# A Minibinder for Dynactin Subunit 5, Swap by Swap

The starting design is an 87-residue minibinder that rests two helices and a loop against its target, dynactin subunit 5. All structures and binding effects here are computed, not measured.

Target: MPLRLGDHVFVGQGSVVQAATVGSHVYIGHGAVIGEFAIIKDYVRVLEGSVVPPNMVIPSFSIVGGQPARVIGEVPEGGHDAFELEALQDGAHVPSG

Starting binder: SSSEELREEIREMKQDLREEIREAKEEGDKETLKILKKNLENFKKKVEQGPKYVFPFKIGDDEEIKEELLEAVDELLEMIDEVLAEL

The binder's first two helices flank a target loop containing P59, S60, F61 and S62, while the binder's own loop reaches toward target H25 and Y43. Each mutant is built from and compared with the reference, the best design so far.

## Helices at the target loop

Binder N39 hydrogen-bonds to target S60 and S62, F43 leans on target F61, and K58 grazes target Q89. Imagine N39S+F43K+K58R: how would predicted affinity compare?

Prediction: Far lower, with no reliable bound arrangement. Lost hydrogen bonds or aromatic packing could be responsible, but the swaps cannot be judged separately.

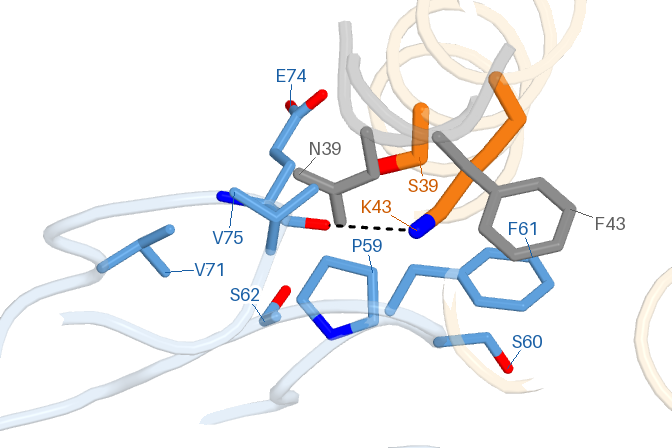
N39S and F43K near target S60, F61 and S62, with old side chains gray, new ones orange and target residues blue. Each close-up shows one of several predicted models, with close polar atoms joined by dashes; some don't hold up in repeat predictions, and the text doesn't count them.

Binder E20 lies against target K41 and hydrogen-bonds to both backbone and side chain of target S60. Any predicted binding penalty from E20K?

Prediction: Yes, a large one, and the binder's placement becomes uncertain. Lysine cannot accept those hydrogen bonds, and its positive charge probably repels K41.

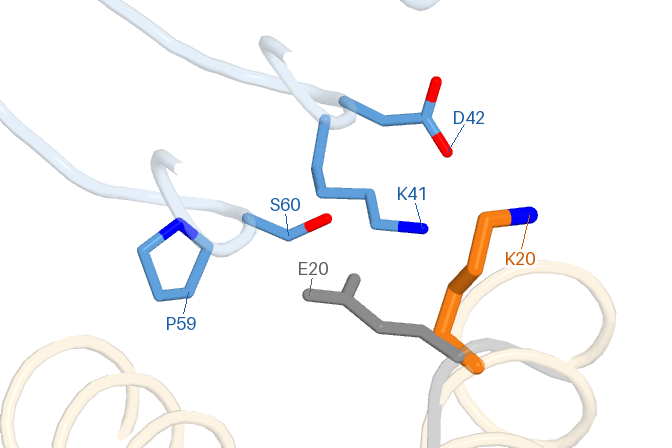
E20K laid onto the reference pose, near target K41 and S60.

## The binder loop and its neighbors

Binder F55 sits among target H25, Y43, L85 and L88. Does F55W raise, lower or preserve modelled binding?

Prediction: Raises it, making this the reference. Tryptophan keeps target H25 and Y43 and trades the leucines for F83. Its broader ring may cover this patch better.

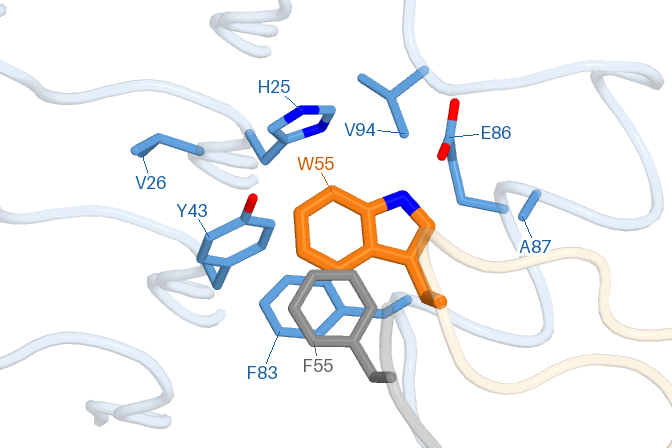
F55W beside target H25, Y43 and F83.

Binder L17 touches target Y43, S60 and F61, while binder Y53 brushes target E84 and binder K58 has no lasting partner. How would L17I+Y53E+K58N compare?

Prediction: Comparable affinity, so the reference stays. I17 keeps only target F61, and E53 and N58 make no steady contact. That thinner packing seems tolerable in this combination.

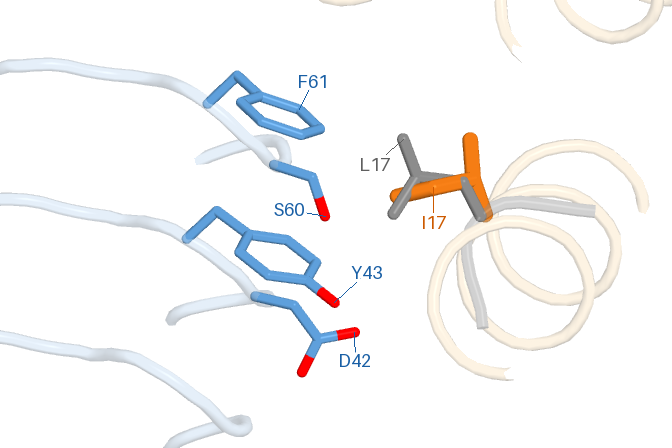
L17I near target Y43, S60 and F61.

Binder W55 rests against target H25, Y43 and F83. Is there a cost to W55G?

Prediction: Yes, binding weakens. Glycine loses those contacts and the binder shifts, suggesting that the ring helps hold it in position.

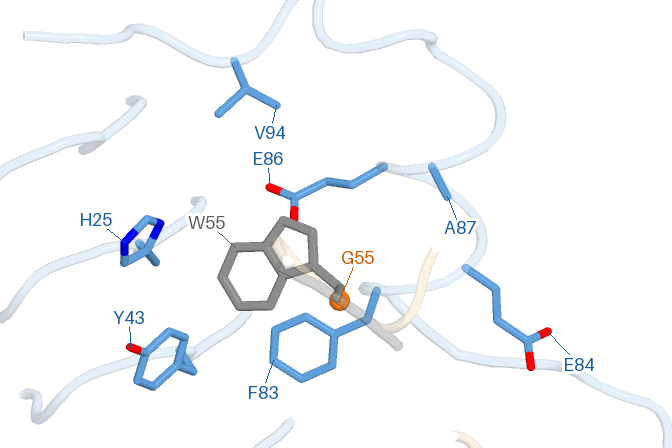
W55G beside target H25, Y43 and F83.

Binder M13 touches target Y43 and F61, W55 occupies its aromatic patch, and K58 remains unpartnered. What does M13L+W55I+K58M do to modelled binding?

Prediction: Lowers it sharply, leaving no convincing complex. Losing the tryptophan plausibly contributes, though the other swaps may too.

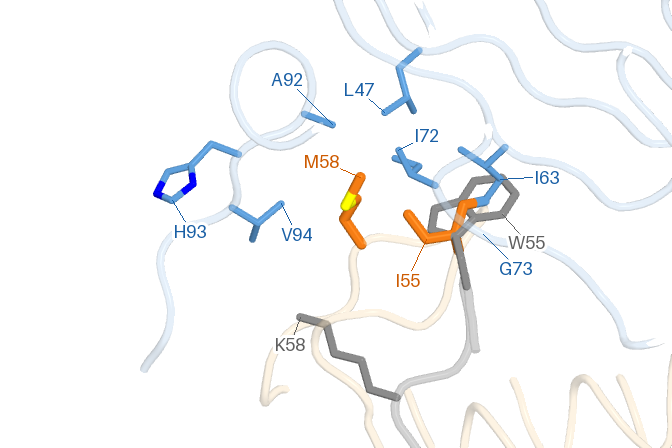
W55I and K58M with target L47, I63 and I72.

## Hydrogen bonds around target S60

Binder N39 touches target F61 and bonds to the target's S60 backbone and S62. Imagine changing only N39D: where would predicted affinity land?

Prediction: Far below the reference. Aspartate keeps F61 and bonds to the backbone and side chain of S62, but loses the S60 bond. Asparagine's amide can donate a hydrogen bond where aspartate's carboxylate cannot, which may explain why so similar a shape falls short.

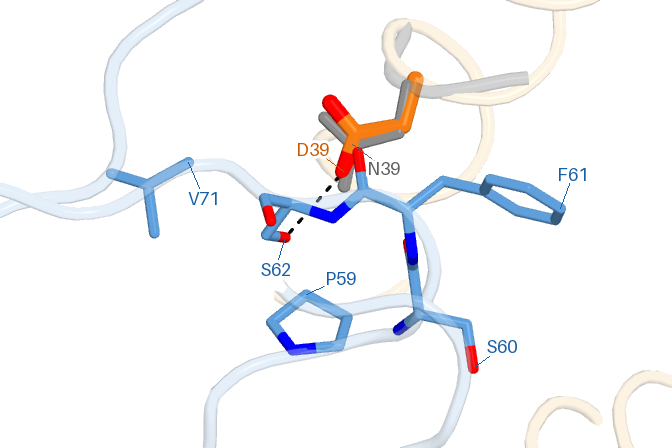
N39D beside target S60, F61 and S62.

Binder E20 also bonds to target S60, alongside target K41. Any penalty from E20W?

Prediction: Yes, a severe one, with no dependable pose. Tryptophan removes the carboxylate and may be too bulky for this polar spot.

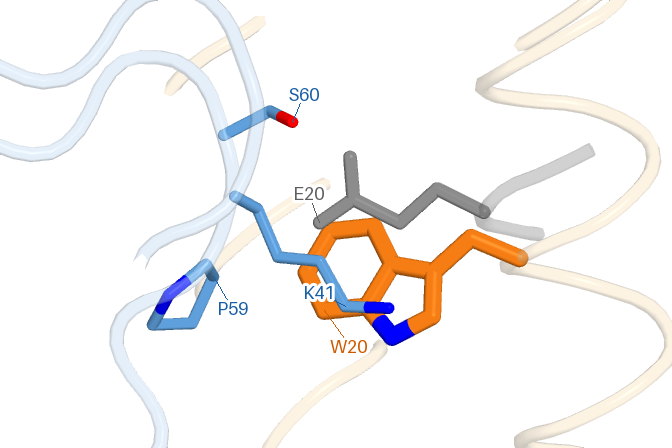
E20W near target K41, P59 and S60.

Consider N39Y+W55M+K58M, which replaces the asparagine bridging target S60 and S62, the ring against target H25 and Y43, and an unpartnered lysine. Does modelled binding rise, fall or hold?

Prediction: It falls steeply, and the binder cannot be placed reliably. Disturbing two contact patches at once is a likely reason.

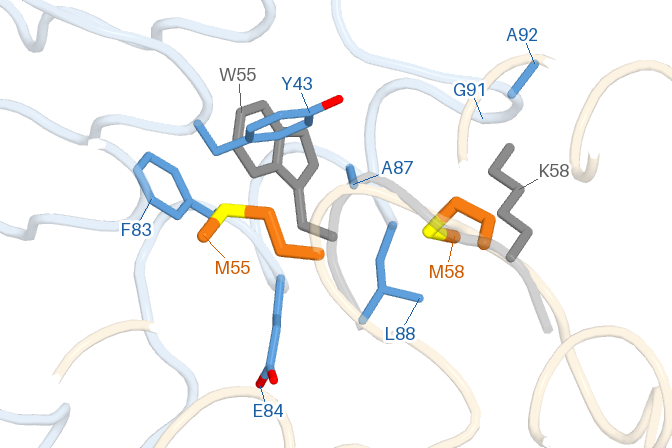
W55M and K58M laid onto the reference pose, near target Y43, F83 and L88.

## Between target Q89 and S60

Binder Y53 only skims target E84. How would a version carrying Y53N compare?

Prediction: Higher affinity, and Y53N joins F55W in the reference. N53 hydrogen-bonds to the backbone of target Q89. Binder W55 gains contacts with target Y27 and L85, and its backbone bonds to Q89. The smaller residue may let the loop settle closer.

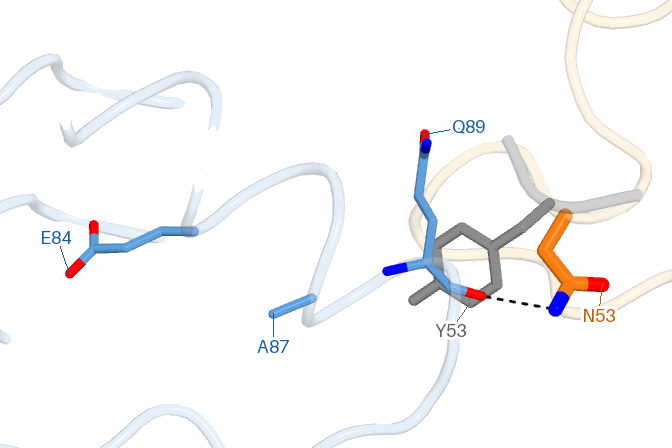
Y53N near target E84, A87 and Q89.

Binder E23 forms a salt bridge with target K41, while binder L36 touches target S60 and N39 bonds to it. Does E23Q+L36Y+N39E carry a penalty?

Prediction: Yes, a heavy one, and no trustworthy pose emerges. An acid at position 39 echoes N39D, but crowding or the lost salt bridge could also matter.

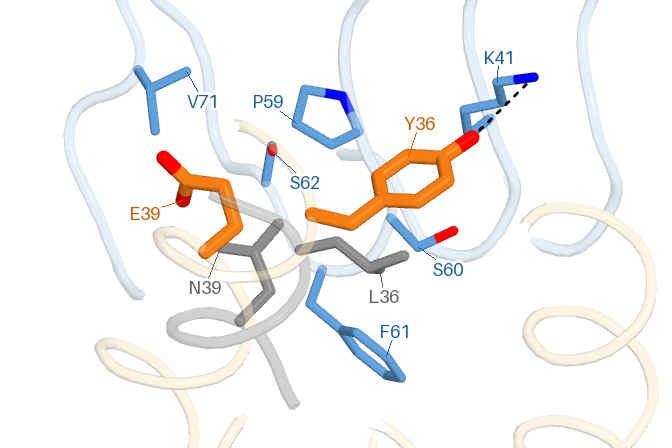
N39E and L36Y near target K41, S60 and S62.

Binder W55 now spans target H25, Y27, Y43, L85, L88 and Q89. Does the reversion W55F raise, lower or preserve predicted binding?

Prediction: Lowers it greatly. Phenylalanine touches target H25, F83 and A87, while binder N53 loses its bond to target Q89 and binder F57 leaves target Y43. The loop's arrangement seems to depend on the larger ring.

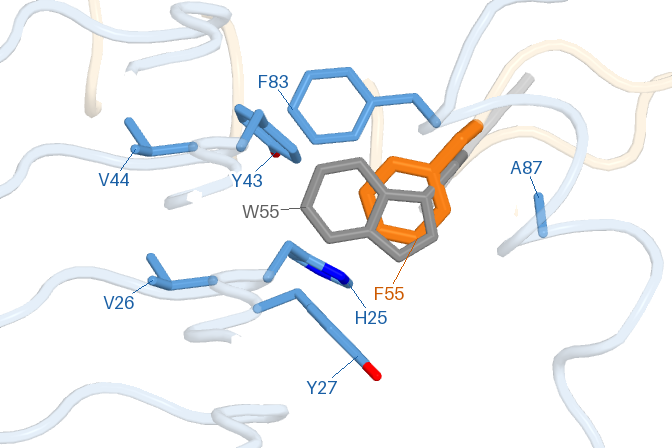
W55F among target H25, Y27, Y43 and F83.

Binder E20 still holds target S60 by backbone and side chain. Picture E20S: how would expected affinity compare?

Prediction: Much lower. Serine only grazes S60, and binder L17 loses target Y43 and S60. Being polar is apparently not enough without glutamate's reach or charge.

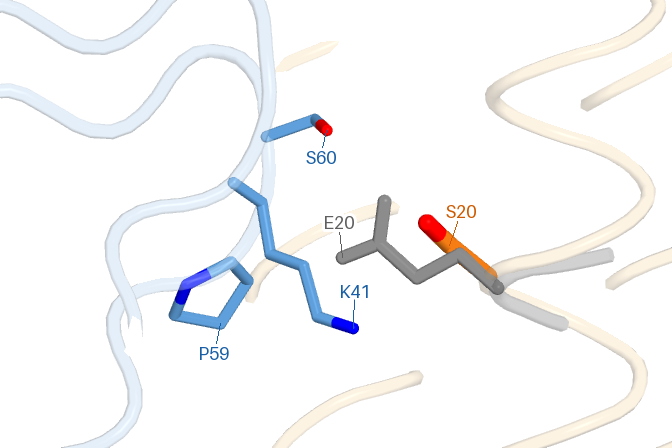
E20S beside target K41, P59 and S60.

## Beside target H25 and Y43

Binder P56 nestles against target H25 and Y43. Any predicted binding cost from P56H?

Prediction: Yes, a penalty. Histidine keeps both contacts, but binder W55 moves from target H25 toward R45, F61 and I63, and binder N53 loses its bond to target Q89. Proline's rigid backbone probably helps shape the loop.

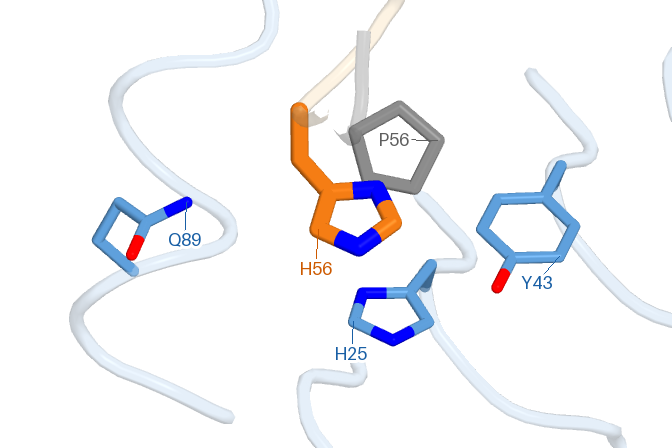
P56H near target H25, Y43 and Q89.

Consider P56W, at the same proline against target H25 and Y43. Does modelled binding strengthen, weaken or hold?

Prediction: It weakens. W56 keeps both contacts, adds target L88 and bonds to the H25 backbone, yet binder W55 moves as before and N53 again loses its bond. Loop shape seems to outweigh extra local contacts.

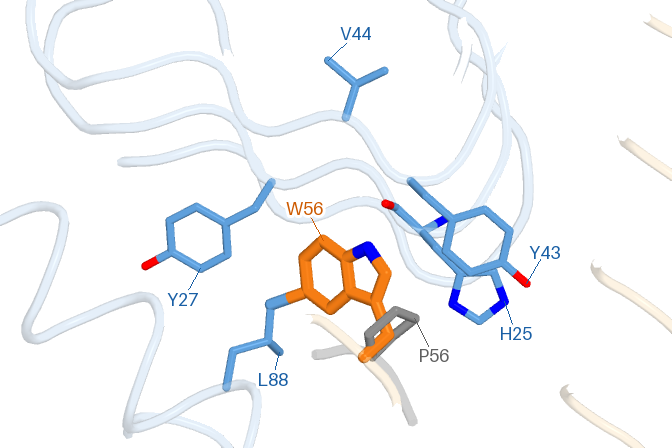
P56W among target H25, Y43 and L88.

## Around target K41 and P59

Binder D16 sits near the like-charged target D42, T32 touches target P59, and K46 brushes target I63 and G73. How would D16S+T32F+K46Q compare?

Prediction: Higher affinity, and all three swaps enter the reference. S16 hydrogen-bonds to target D42, F32 spreads over target K41, V57 and P59, and Q46 has no regular partner. Target Q89 now bonds to binder F57's backbone instead of N53. Relieved repulsion and broader packing may both help, but neither is tested alone.

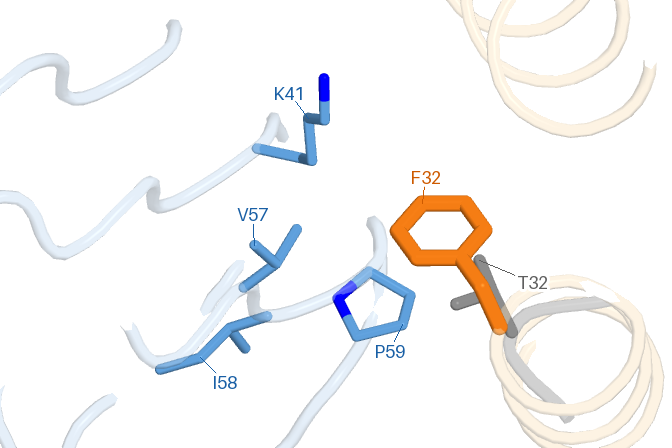
T32F beside target K41, V57 and P59.

Binder L17 meets target Y43, S60 and F61, E20 bonds to target S60, and E23 pairs with target K41. Any penalty from L17F+E20D+E23Q?

Prediction: Yes, a large one. F17 keeps the same partners, while Q23 loses the salt bridge. D20 pairs with K41 and bonds to the S60 side chain but misses its backbone. Insufficient reach would fit E20S, though the blame may be shared.

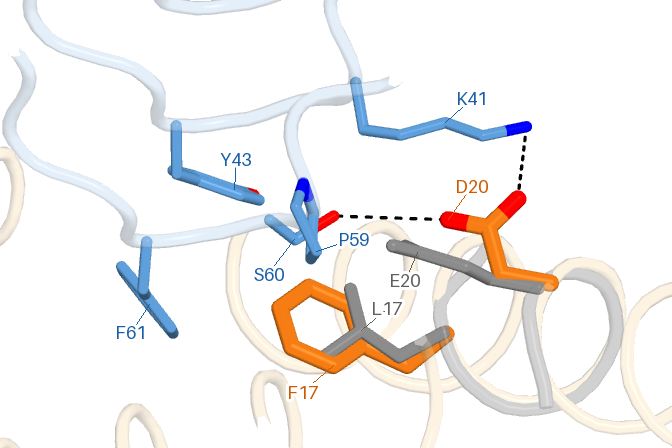
L17F and E20D near target K41, Y43, S60 and F61.

Binder E20 and N39 both bond to target S60, and W55 touches target H25, Y43, R45, L85 and Q89. What does E20Y+N39W+W55N do to predicted binding?

Prediction: Lowers it drastically, with no credible docking arrangement. Rings replace hydrogen-bonding groups and a small amide replaces a ring, probably mismatching both patches.

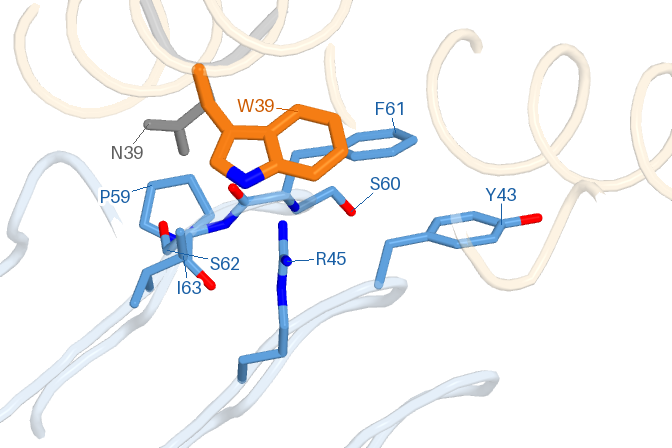
N39W laid onto the reference pose, near target S60, F61 and S62.

Binder I35 fits against target P59 and V71. Imagine I35W: how would expected affinity compare?

Prediction: Far lower. Tryptophan adds target M56 and I58, but the binder loop gives up contacts: W55 with target L85, P56 with target H25, and F57 with target Y43. The extra bulk may tilt the binder.

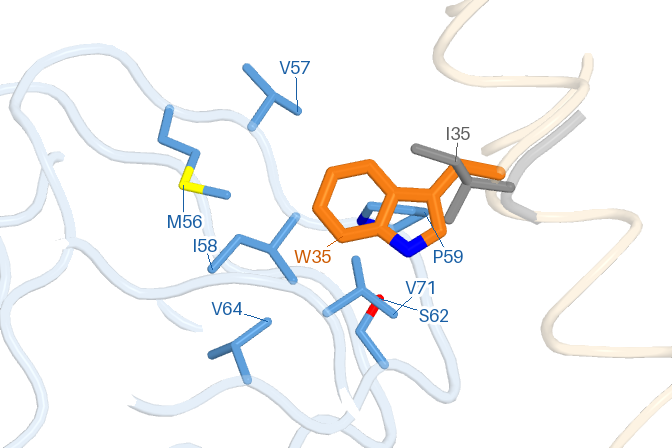
I35W among target M56, I58, P59 and V71.

## The whole interface

The best design carries D16S+T32F+K46Q+Y53N+F55W. It is predicted to bind far better than the start, with a confidently modelled interface.

Final binder: SSSEELREEIREMKQSLREEIREAKEEGDKEFLKILKKNLENFKKQVEQGPKNVWPFKIGDDEEIKEELLEAVDELLEMIDEVLAEL

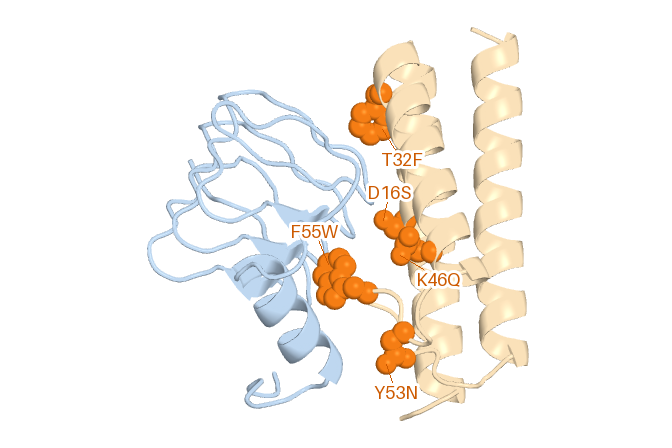
The final complex, with the target pale blue, the binder pale orange and side chains that differ from the start as orange spheres.

The predictions favor a precise polar grip on target S60: glutamate at binder position 20 and asparagine at 39, both reaching its backbone. Around them, binder M13, L17, L40 and F43 give target F61 a hydrophobic surround, and binder E23 pairs with target K41, though none of these is tested alone. In the binder loop, they favor tryptophan at 55 and proline at 56 against target H25 and Y43, with asparagine rather than tyrosine at 53. Serine at 16, phenylalanine at 32 and glutamine at 46 are favored as a set.

The predictions discourage shortening, enlarging or reversing the charge of binder E20, placing an acid at 39, shrinking W55, and putting aromatic rings at 35 or 56. On this target, added contacts seem to pay only when the S60 hydrogen bonds and the loop's fit survive.